Antibody Fv variants against CST complex subunit TEN1

The target was CST complex subunit TEN1.

Target sequence: MMLPKPGTYYLPWEVSAGQVPDGSTLRTFGRLCLYDMIQSRVTLMAQHGSDQHQVLVCTKLVEPFHAQVGSLYIVLGELQHQQDRGSVVKARVLTCVEGMNLPLLEQAIREQRLYKQERGGSQ

Starting Fv, numbered sequentially along each chain: VH: QVQLQQSGPRLVRPSQTLSLTCAISGDSVSGDLGVWSWIRQSPSRGLEWLGRTFYKGKFYNDYAVSVKSRITVNPDTSRNQFTLQLNSVTPEDTALYYCARADYDDDGPGYAFDYWGQGTLVTVSS VL: QSALTQPASVSGSPGQSITISCTGTSSGVVRDAYLSWYQQHPDKAPKVLLYEVSRRPSGVSSRFSGSKSGNTASLTISGLQAEDQADYHCSSLTSSNTIVFGGGTKLTVL

Modelled complex:
Amino acid sequence: MMLPKPGTYYLPWEVSAGQVPDGSTLRTFGRLCLYDMIQSRVTLMAQHGSDQHQVLVCTKLVEPFHAQVGSLYIVLGELQHQQDRGSVVKARVLTCVEGMNLPLLEQAIREQRLYKQERGGSQ
Amino acid sequence: QVQLQQSGPRLVRPSQTLSLTCAISGDSVSGDLGVWSWIRQSPSRGLEWLGRTFYKGKFYNDYAVSVKSRITVNPDTSRNQFTLQLNSVTPEDTALYYCARADYDDDGPGYAFDYWGQGTLVTVSS
Amino acid sequence: QSALTQPASVSGSPGQSITISCTGTSSGVVRDAYLSWYQQHPDKAPKVLLYEVSRRPSGVSSRFSGSKSGNTASLTISGLQAEDQADYHCSSLTSSNTIVFGGGTKLTVL
């Protein structure tokens, strides 16, 4: 039985821009704006600048799922490309984190990336 | 292949209950790919979705906010049909009423209404 | 105000291309997975033209195409023909799992 990899943090607008390879394990976040129980699908929204970005999340592996529309969520799962329809994150964890400071999370992600860059030059 | 046949009265007095029936052939009201809606149309408000019923382990309903306090949509598996009940009607409920199916396949749209009934013009007046 | 806004009317001459818009208001959002377009001739039920913004059901002419930019979806009819004279409606899903239609657009040919 294969253990899942820890997910790489991606910002939601990086996921919506197609920067995540198919099959990759990732973590991202967004505000839940819609739960479509017929299709087992959640839409997470995030704003970057003046633009709104959507991350589609499949909920099949985390059902039963009780959606709190309007609340902030973190998702951990694998990215699946869907031909003409963009991508969906197949959630293994989908957790409400209402109260989390998004600007601080974004800053922490950026600082962690910079730290890894500064170490990349040493052997 | 899928056909929706509507029936029900065309004249209803104010304060009464409007009841319409949509009989389904070529599909099942309890099928796992179909969602069954009532939609009405008037010159002043255009197309107005009223509510739906669908089966996912059991029957669920969703209703438009504007009619939520007065509407019931009931599936009937034994007759393979679904009904609209709209209570306490007023002349503002005068409209052409449609039933419609939305088809949810594995890669489908979820909410495209691909089959419609023939329409029933319901007049609410004294 | 309606959650989806369409122009009340548009017109064009045979052979031209025309575009009909459908814009979410502050209370409405155009969602790719749930955005559909319908054609309705007088005294007939609506007929689906497009779903998921741009996908065509079998039997719908490739003259009908769709796109979306931001919170505005567009239906484009190329090579306009007399039989395209009809009402056109957009539809989407709200965050509370209710369906909304735009106000409709009357297309006049010539």

Every structure and binding outcome here came from prediction, and none from measurement.

The first mutant combined heavy-chain K56I and Y111R, and was a poorer predicted binder than the starting design, which remained the reference. In CDR-H2, K56 had hydrogen-bonded to target S40 and the backbone of target M37 and I38, while Y111 in CDR-H3 had packed against target D36 and hydrogen-bonded to it. An isoleucine side chain cannot make the lysine's bonds, but the mutant could not be placed reliably on the target, and neither edit could be blamed alone.

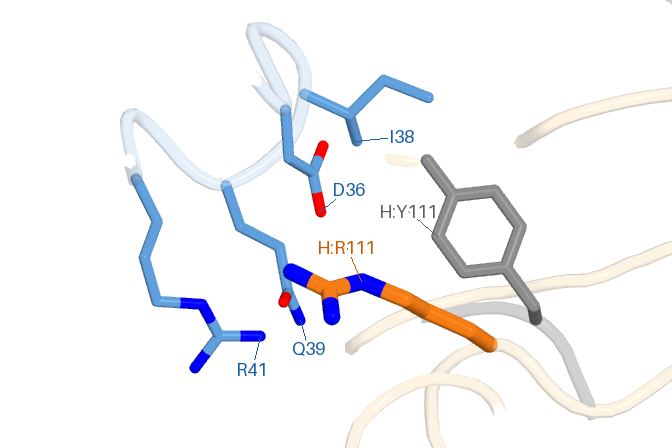
Heavy-chain Y111R is overlaid on the reference pose, with the old side chain in gray, the new one in orange and target D36, I38, Q39 and R41 in blue. Dashes in these pictures mark polar contacts in a single prediction; the text counts only contacts that most of the models share.

Heavy-chain Y111F with light-chain R55W was disfavored by the calculation. The first edit removed the hydroxyl available for bonding to target D36. The second replaced a CDR-L2 arginine that had rested against target R85 despite their shared positive charge. Any relief of that repulsion did not yield a net gain, and the modelled pose was too uncertain to show why.

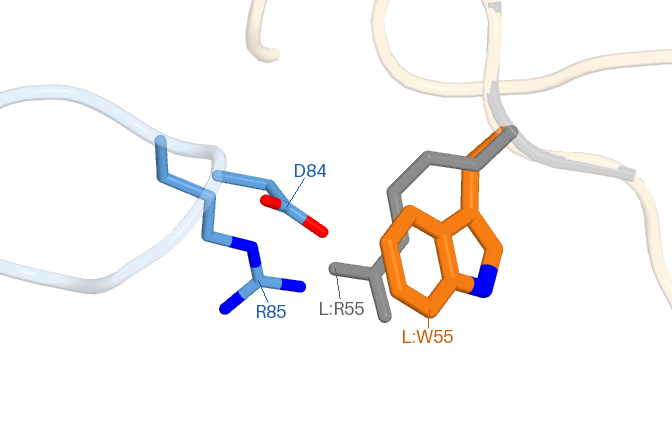
Light-chain R55W is overlaid on the reference pose beside target D84 and R85.

Light-chain R31L greatly improved predicted binding, and this mutant became the reference. The CDR-L1 arginine had only grazed target L34, whereas leucine packed against it. Its neighbors also engaged: the backbones of light-chain V30 and D32 hydrogen-bonded to target Q54, and light-chain A33 met target L56. A nonpolar side chain probably suited this hydrophobic strand surface and let the loop settle onto it. The gain came even though heavy-chain Y111 lost its contacts with target D36.

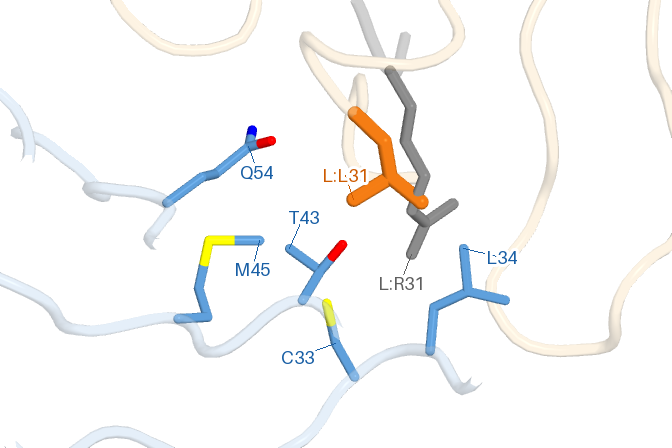
Light-chain R31L is shown with target C33, L34, T43, M45 and Q54.

Light-chain N97D was expected to reduce affinity. The CDR-L3 asparagine had hydrogen-bonded to the backbone of target Y35, but aspartate made only marginal contact with target L34. The two side chains are similar in shape, so the likely cause was the loss of the amide's hydrogen-bond donor. A backbone hydrogen bond between heavy-chain Y104 and target Q39 also disappeared.

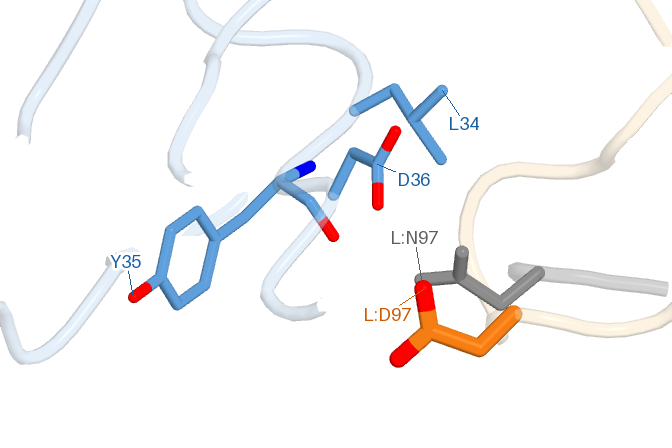
Light-chain N97D is shown with target L34, Y35 and D36.

Pairing heavy-chain G110L with light-chain S95R reduced predicted binding. In CDR-H3, the edit traded a glancing contact with target R85 for equally faint ones with target Q39 and R41. In CDR-L3, arginine packed against target C33, which serine had scarcely reached. These contacts did not explain the decline. Losing glycine's flexibility may have strained CDR-H3, but the edits were not tested separately.

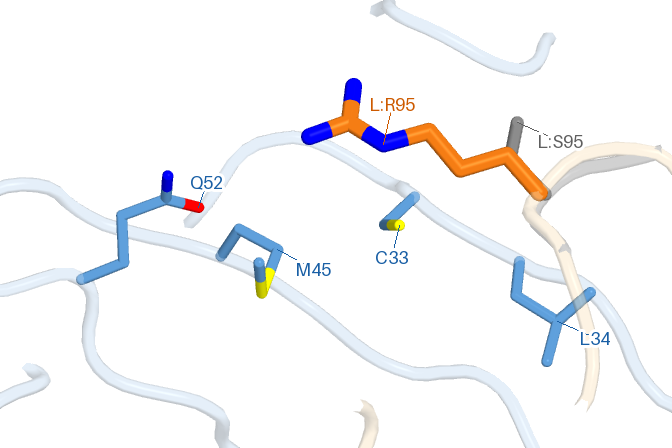
Light-chain S95R is shown with target C33, L34, M45 and Q52.

With heavy-chain D106E, predicted binding was essentially unchanged, and the edit was not kept. Both residues hydrogen-bonded to target R85 through the CDR-H3 backbone, which plausibly left the length of the acidic side chain unimportant. Heavy-chain Y111 regained its contacts with target D36 without evident benefit.

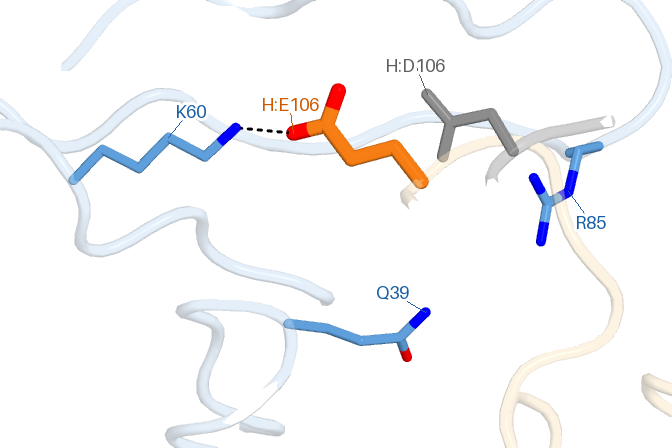
Heavy-chain D106E is shown with target Q39, K60 and R85.

Heavy-chain L33I was neither favored nor disfavored by the calculation, so the reference stood. The CDR-H1 leucine had only brushed target I38, and isoleucine had no consistent contact, suggesting a peripheral position. The backbone bond from heavy-chain Y104 to target Q39 was lost here too, apparently at little cost.

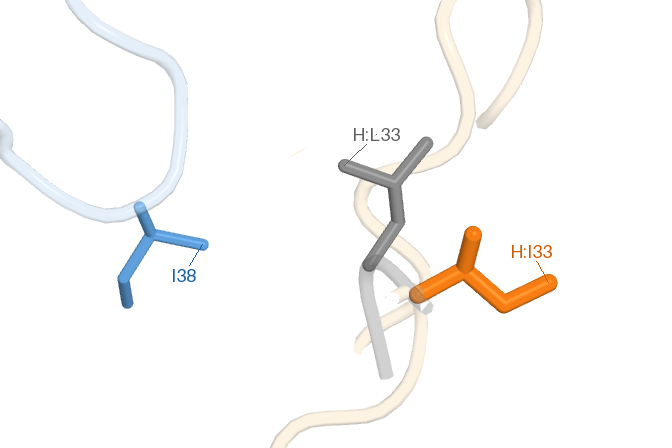
Heavy-chain L33I is shown with target I38.

Heavy-chain K56Y gave a much poorer predicted binder. Lysine's hydrogen bonds to target S40 and the backbone of target M37 and I38 gave way to slight contact with the same residues, and heavy-chain V35 stopped packing against target I38. A flexible side chain ending in an ammonium group can reach several closely spaced oxygen atoms, an arrangement that a rigid phenol probably could not reproduce.

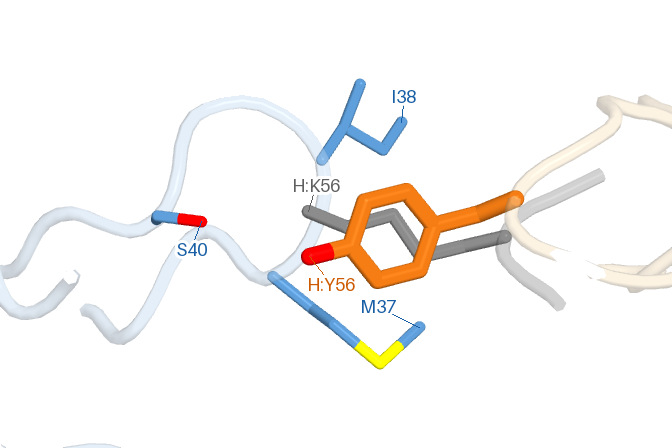
Heavy-chain K56Y is shown with target M37, I38 and S40.

The calculation favored light-chain V30I, which joined R31L in the reference. Valine and isoleucine made the same backbone hydrogen bond to target Q54, so direct contacts did not account for the gain. The slightly larger side chain may have helped support the bound shape of CDR-L1.

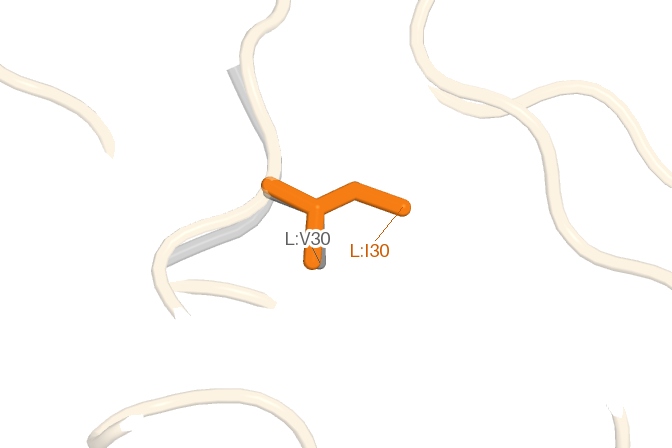
Light-chain V30I is shown, with no target residue near enough to be drawn.

Predicted binding was reduced by light-chain A33M. Methionine packed against target L56 just as alanine had, but the adjacent light-chain Y34 lost a hydrogen bond to target R41. The longer side chain found no new partner and may have disturbed its neighbor in a place where a methyl group was enough.

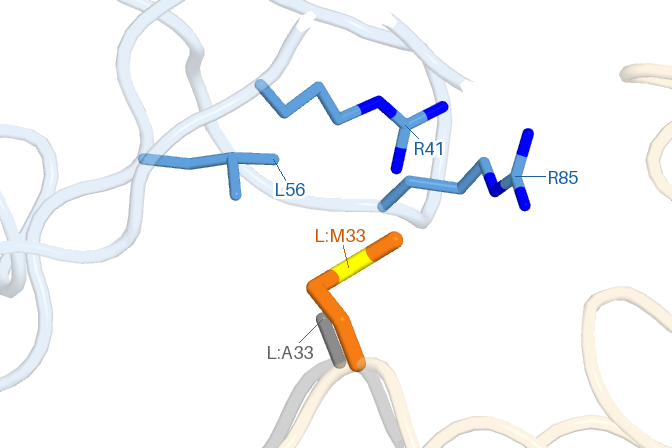
Light-chain A33M is shown with target R41, L56 and R85.

Heavy-chain Y104H left predicted binding about the same and was not carried forward. Histidine preserved both the packing against target I38 and Q39 and the backbone hydrogen bond to that glutamine. This CDR-H3 position therefore seemed to need neither tyrosine's hydroxyl nor its larger ring.

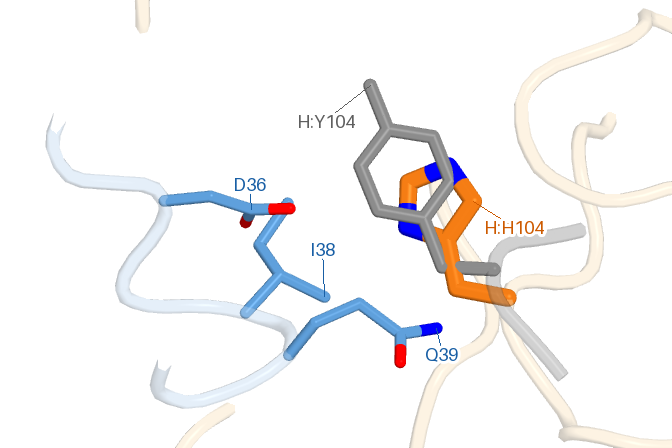
Heavy-chain Y104H is shown with target D36, I38 and Q39.

Heavy-chain Y104L together with light-chain L31F was expected to enhance affinity, and both edits entered the reference. Heavy-chain L104 still packed against target I38 and Q39, though without the backbone hydrogen bond. Light-chain F31 spread across target C33, L34, T43 and M45, where leucine had covered only target L34. A broad ring lying on this largely nonpolar patch was a plausible source of the gain, but the paired mutant could not assign the credit.

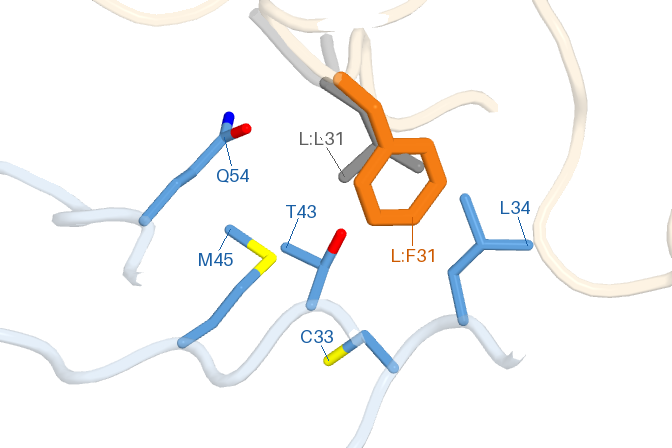
Light-chain L31F is shown with target C33, L34, T43, M45 and Q54.

The light-chain F31T mutant was a poorer predicted binder. Threonine left the patch that phenylalanine had covered and lay against target Q54 instead. Light-chain D32 lost its packing and a hydrogen bond with that glutamine, and light-chain A33 came away from target L56. Taken with the arginine and leucine variants, this suggested that a large hydrophobic residue at light-chain position 31 anchored the surrounding loop.

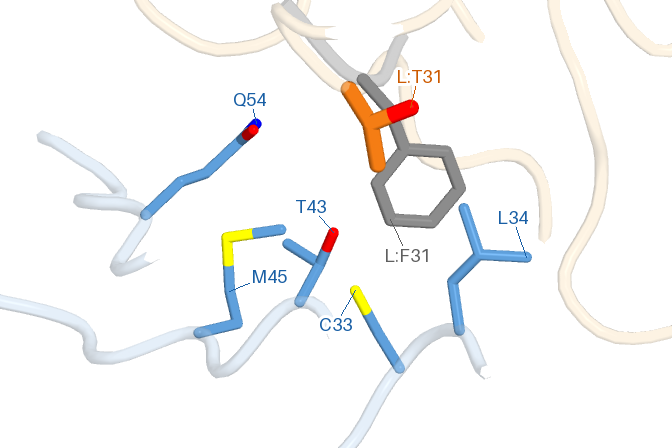
Light-chain F31T is shown with target C33, L34, T43, M45 and Q54.

Light-chain Y34L and E52L, made together, were strongly disfavored by the calculation. The tyrosine had packed against target L34 and D36 and hydrogen-bonded to target D36 and R41, while its replacement merely skimmed target Q39 and R85. In CDR-L2, glutamate's salt bridge with target R85 became simple packing. Light-chain D32 shifted from target Q54 toward target L56 and R85, forming its own salt bridge with the arginine, and light-chain A33 lost its packing. Leucines appeared ill suited to this charged region, although each edit's share was unresolved.

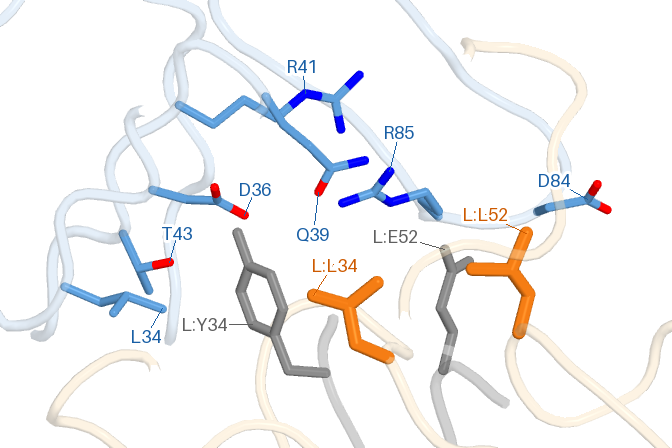
Light-chain Y34L and E52L are shown with target L34, D36, Q39, R41, T43, D84 and R85.

Light-chain A33G reduced predicted binding. Without the methyl group, packing against target L56 vanished and only a faint contact with target R41 was seen. Light-chain D32 also lost a hydrogen bond to target Q54, perhaps because glycine loosened the loop. Since methionine had fared poorly as well, alanine seemed to fit the available space best of the three.

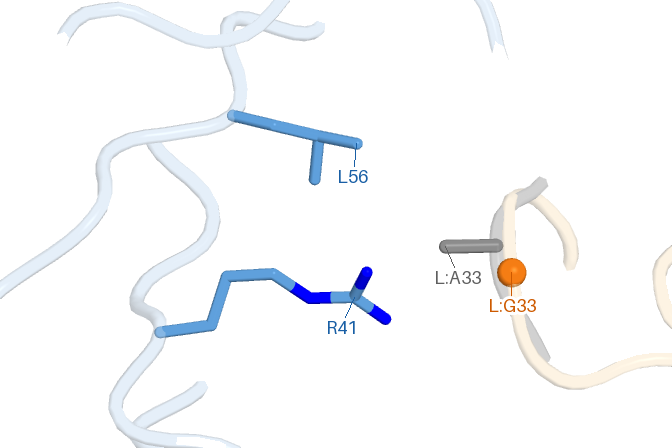
Light-chain A33G is shown with target R41 and L56.

Combining heavy-chain L104F with light-chain L93F produced a poorer predicted binder. Each phenylalanine kept its leucine's partners: target I38 and Q39 for CDR-H3, and target L34 for CDR-L3. Light-chain S95 gained a hydrogen bond to the backbone of target C33, while heavy-chain Y111 lost its packing against target Q39. The extra bulk may have shifted the fit, but these mixed changes gave no clear explanation and singled out neither edit.

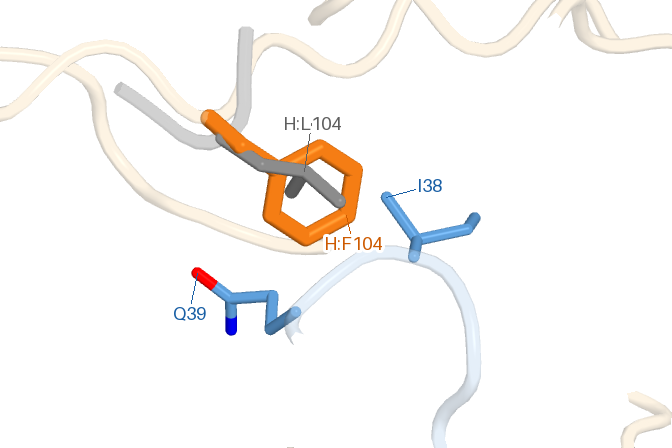
Heavy-chain L104F is shown with target I38 and Q39.

Heavy-chain V35E was expected to reduce affinity. The CDR-H1 valine had packed against target I38, which glutamate hardly contacted, and heavy-chain Y111 lost its interactions with target D36 and Q39. A carboxylate is costly to strip of water and was probably a poor match for the target's nonpolar isoleucine.

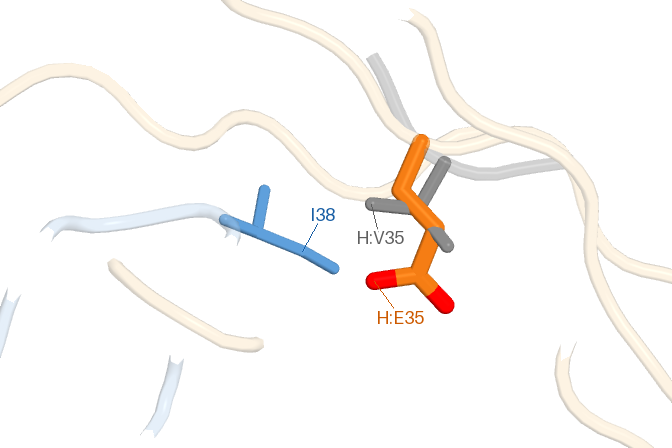
Heavy-chain V35E is shown with target I38.

The best design overall carried heavy-chain Y104L and light-chain V30I and R31F relative to the start. It was a far better predicted binder than the starting design, and its interface was modelled with confidence.

Its sequence was: VH: QVQLQQSGPRLVRPSQTLSLTCAISGDSVSGDLGVWSWIRQSPSRGLEWLGRTFYKGKFYNDYAVSVKSRITVNPDTSRNQFTLQLNSVTPEDTALYYCARADLDDDGPGYAFDYWGQGTLVTVSS VL: QSALTQPASVSGSPGQSITISCTGTSSGVIFDAYLSWYQQHPDKAPKVLLYEVSRRPSGVSSRFSGSKSGNTASLTISGLQAEDQADYHCSSLTSSNTIVFGGGTKLTVL

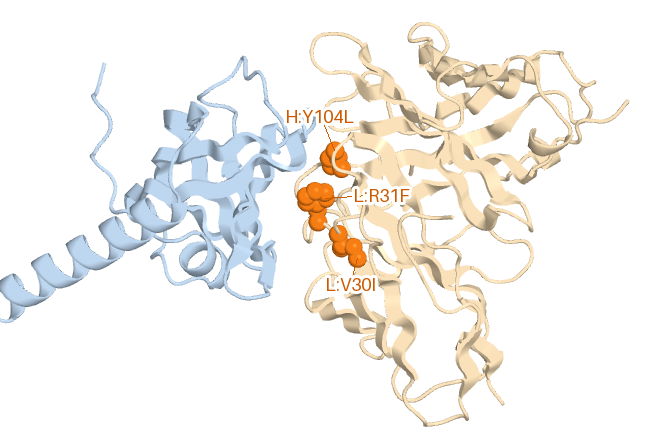
The whole final complex is shown with the target in pale blue, the binder in pale orange and the side chains that differ from the start as orange spheres.

Across the series, the predictions favored hydrophobic coverage of target C33, L34, T43 and M45 by CDR-L1. Light-chain position 31 did well with leucine or, in the best design, phenylalanine, and poorly with arginine or threonine. Nearby, isoleucine was preferred to valine at light-chain position 30, and alanine to both glycine and methionine at position 33, opposite target L56. A second nonpolar area, target M37 and I38, was covered by heavy-chain V35, F54, Y60 and L104. Of these, position 104 appeared tolerant, while F54 and Y60 were never varied.

Around that packing, the predictions favored keeping specific polar partners: heavy-chain K56 for target S40 and the adjacent loop backbone, light-chain N97 for the backbone of target Y35, and light-chain Y34 and E52, tested only as a pair, for target D36, R41 and R85. They argued against exchanging these polar groups for hydrophobic or aromatic ones, placing an acid at heavy-chain position 35 or light-chain position 97, and enlarging heavy-chain L104 and light-chain L93 together.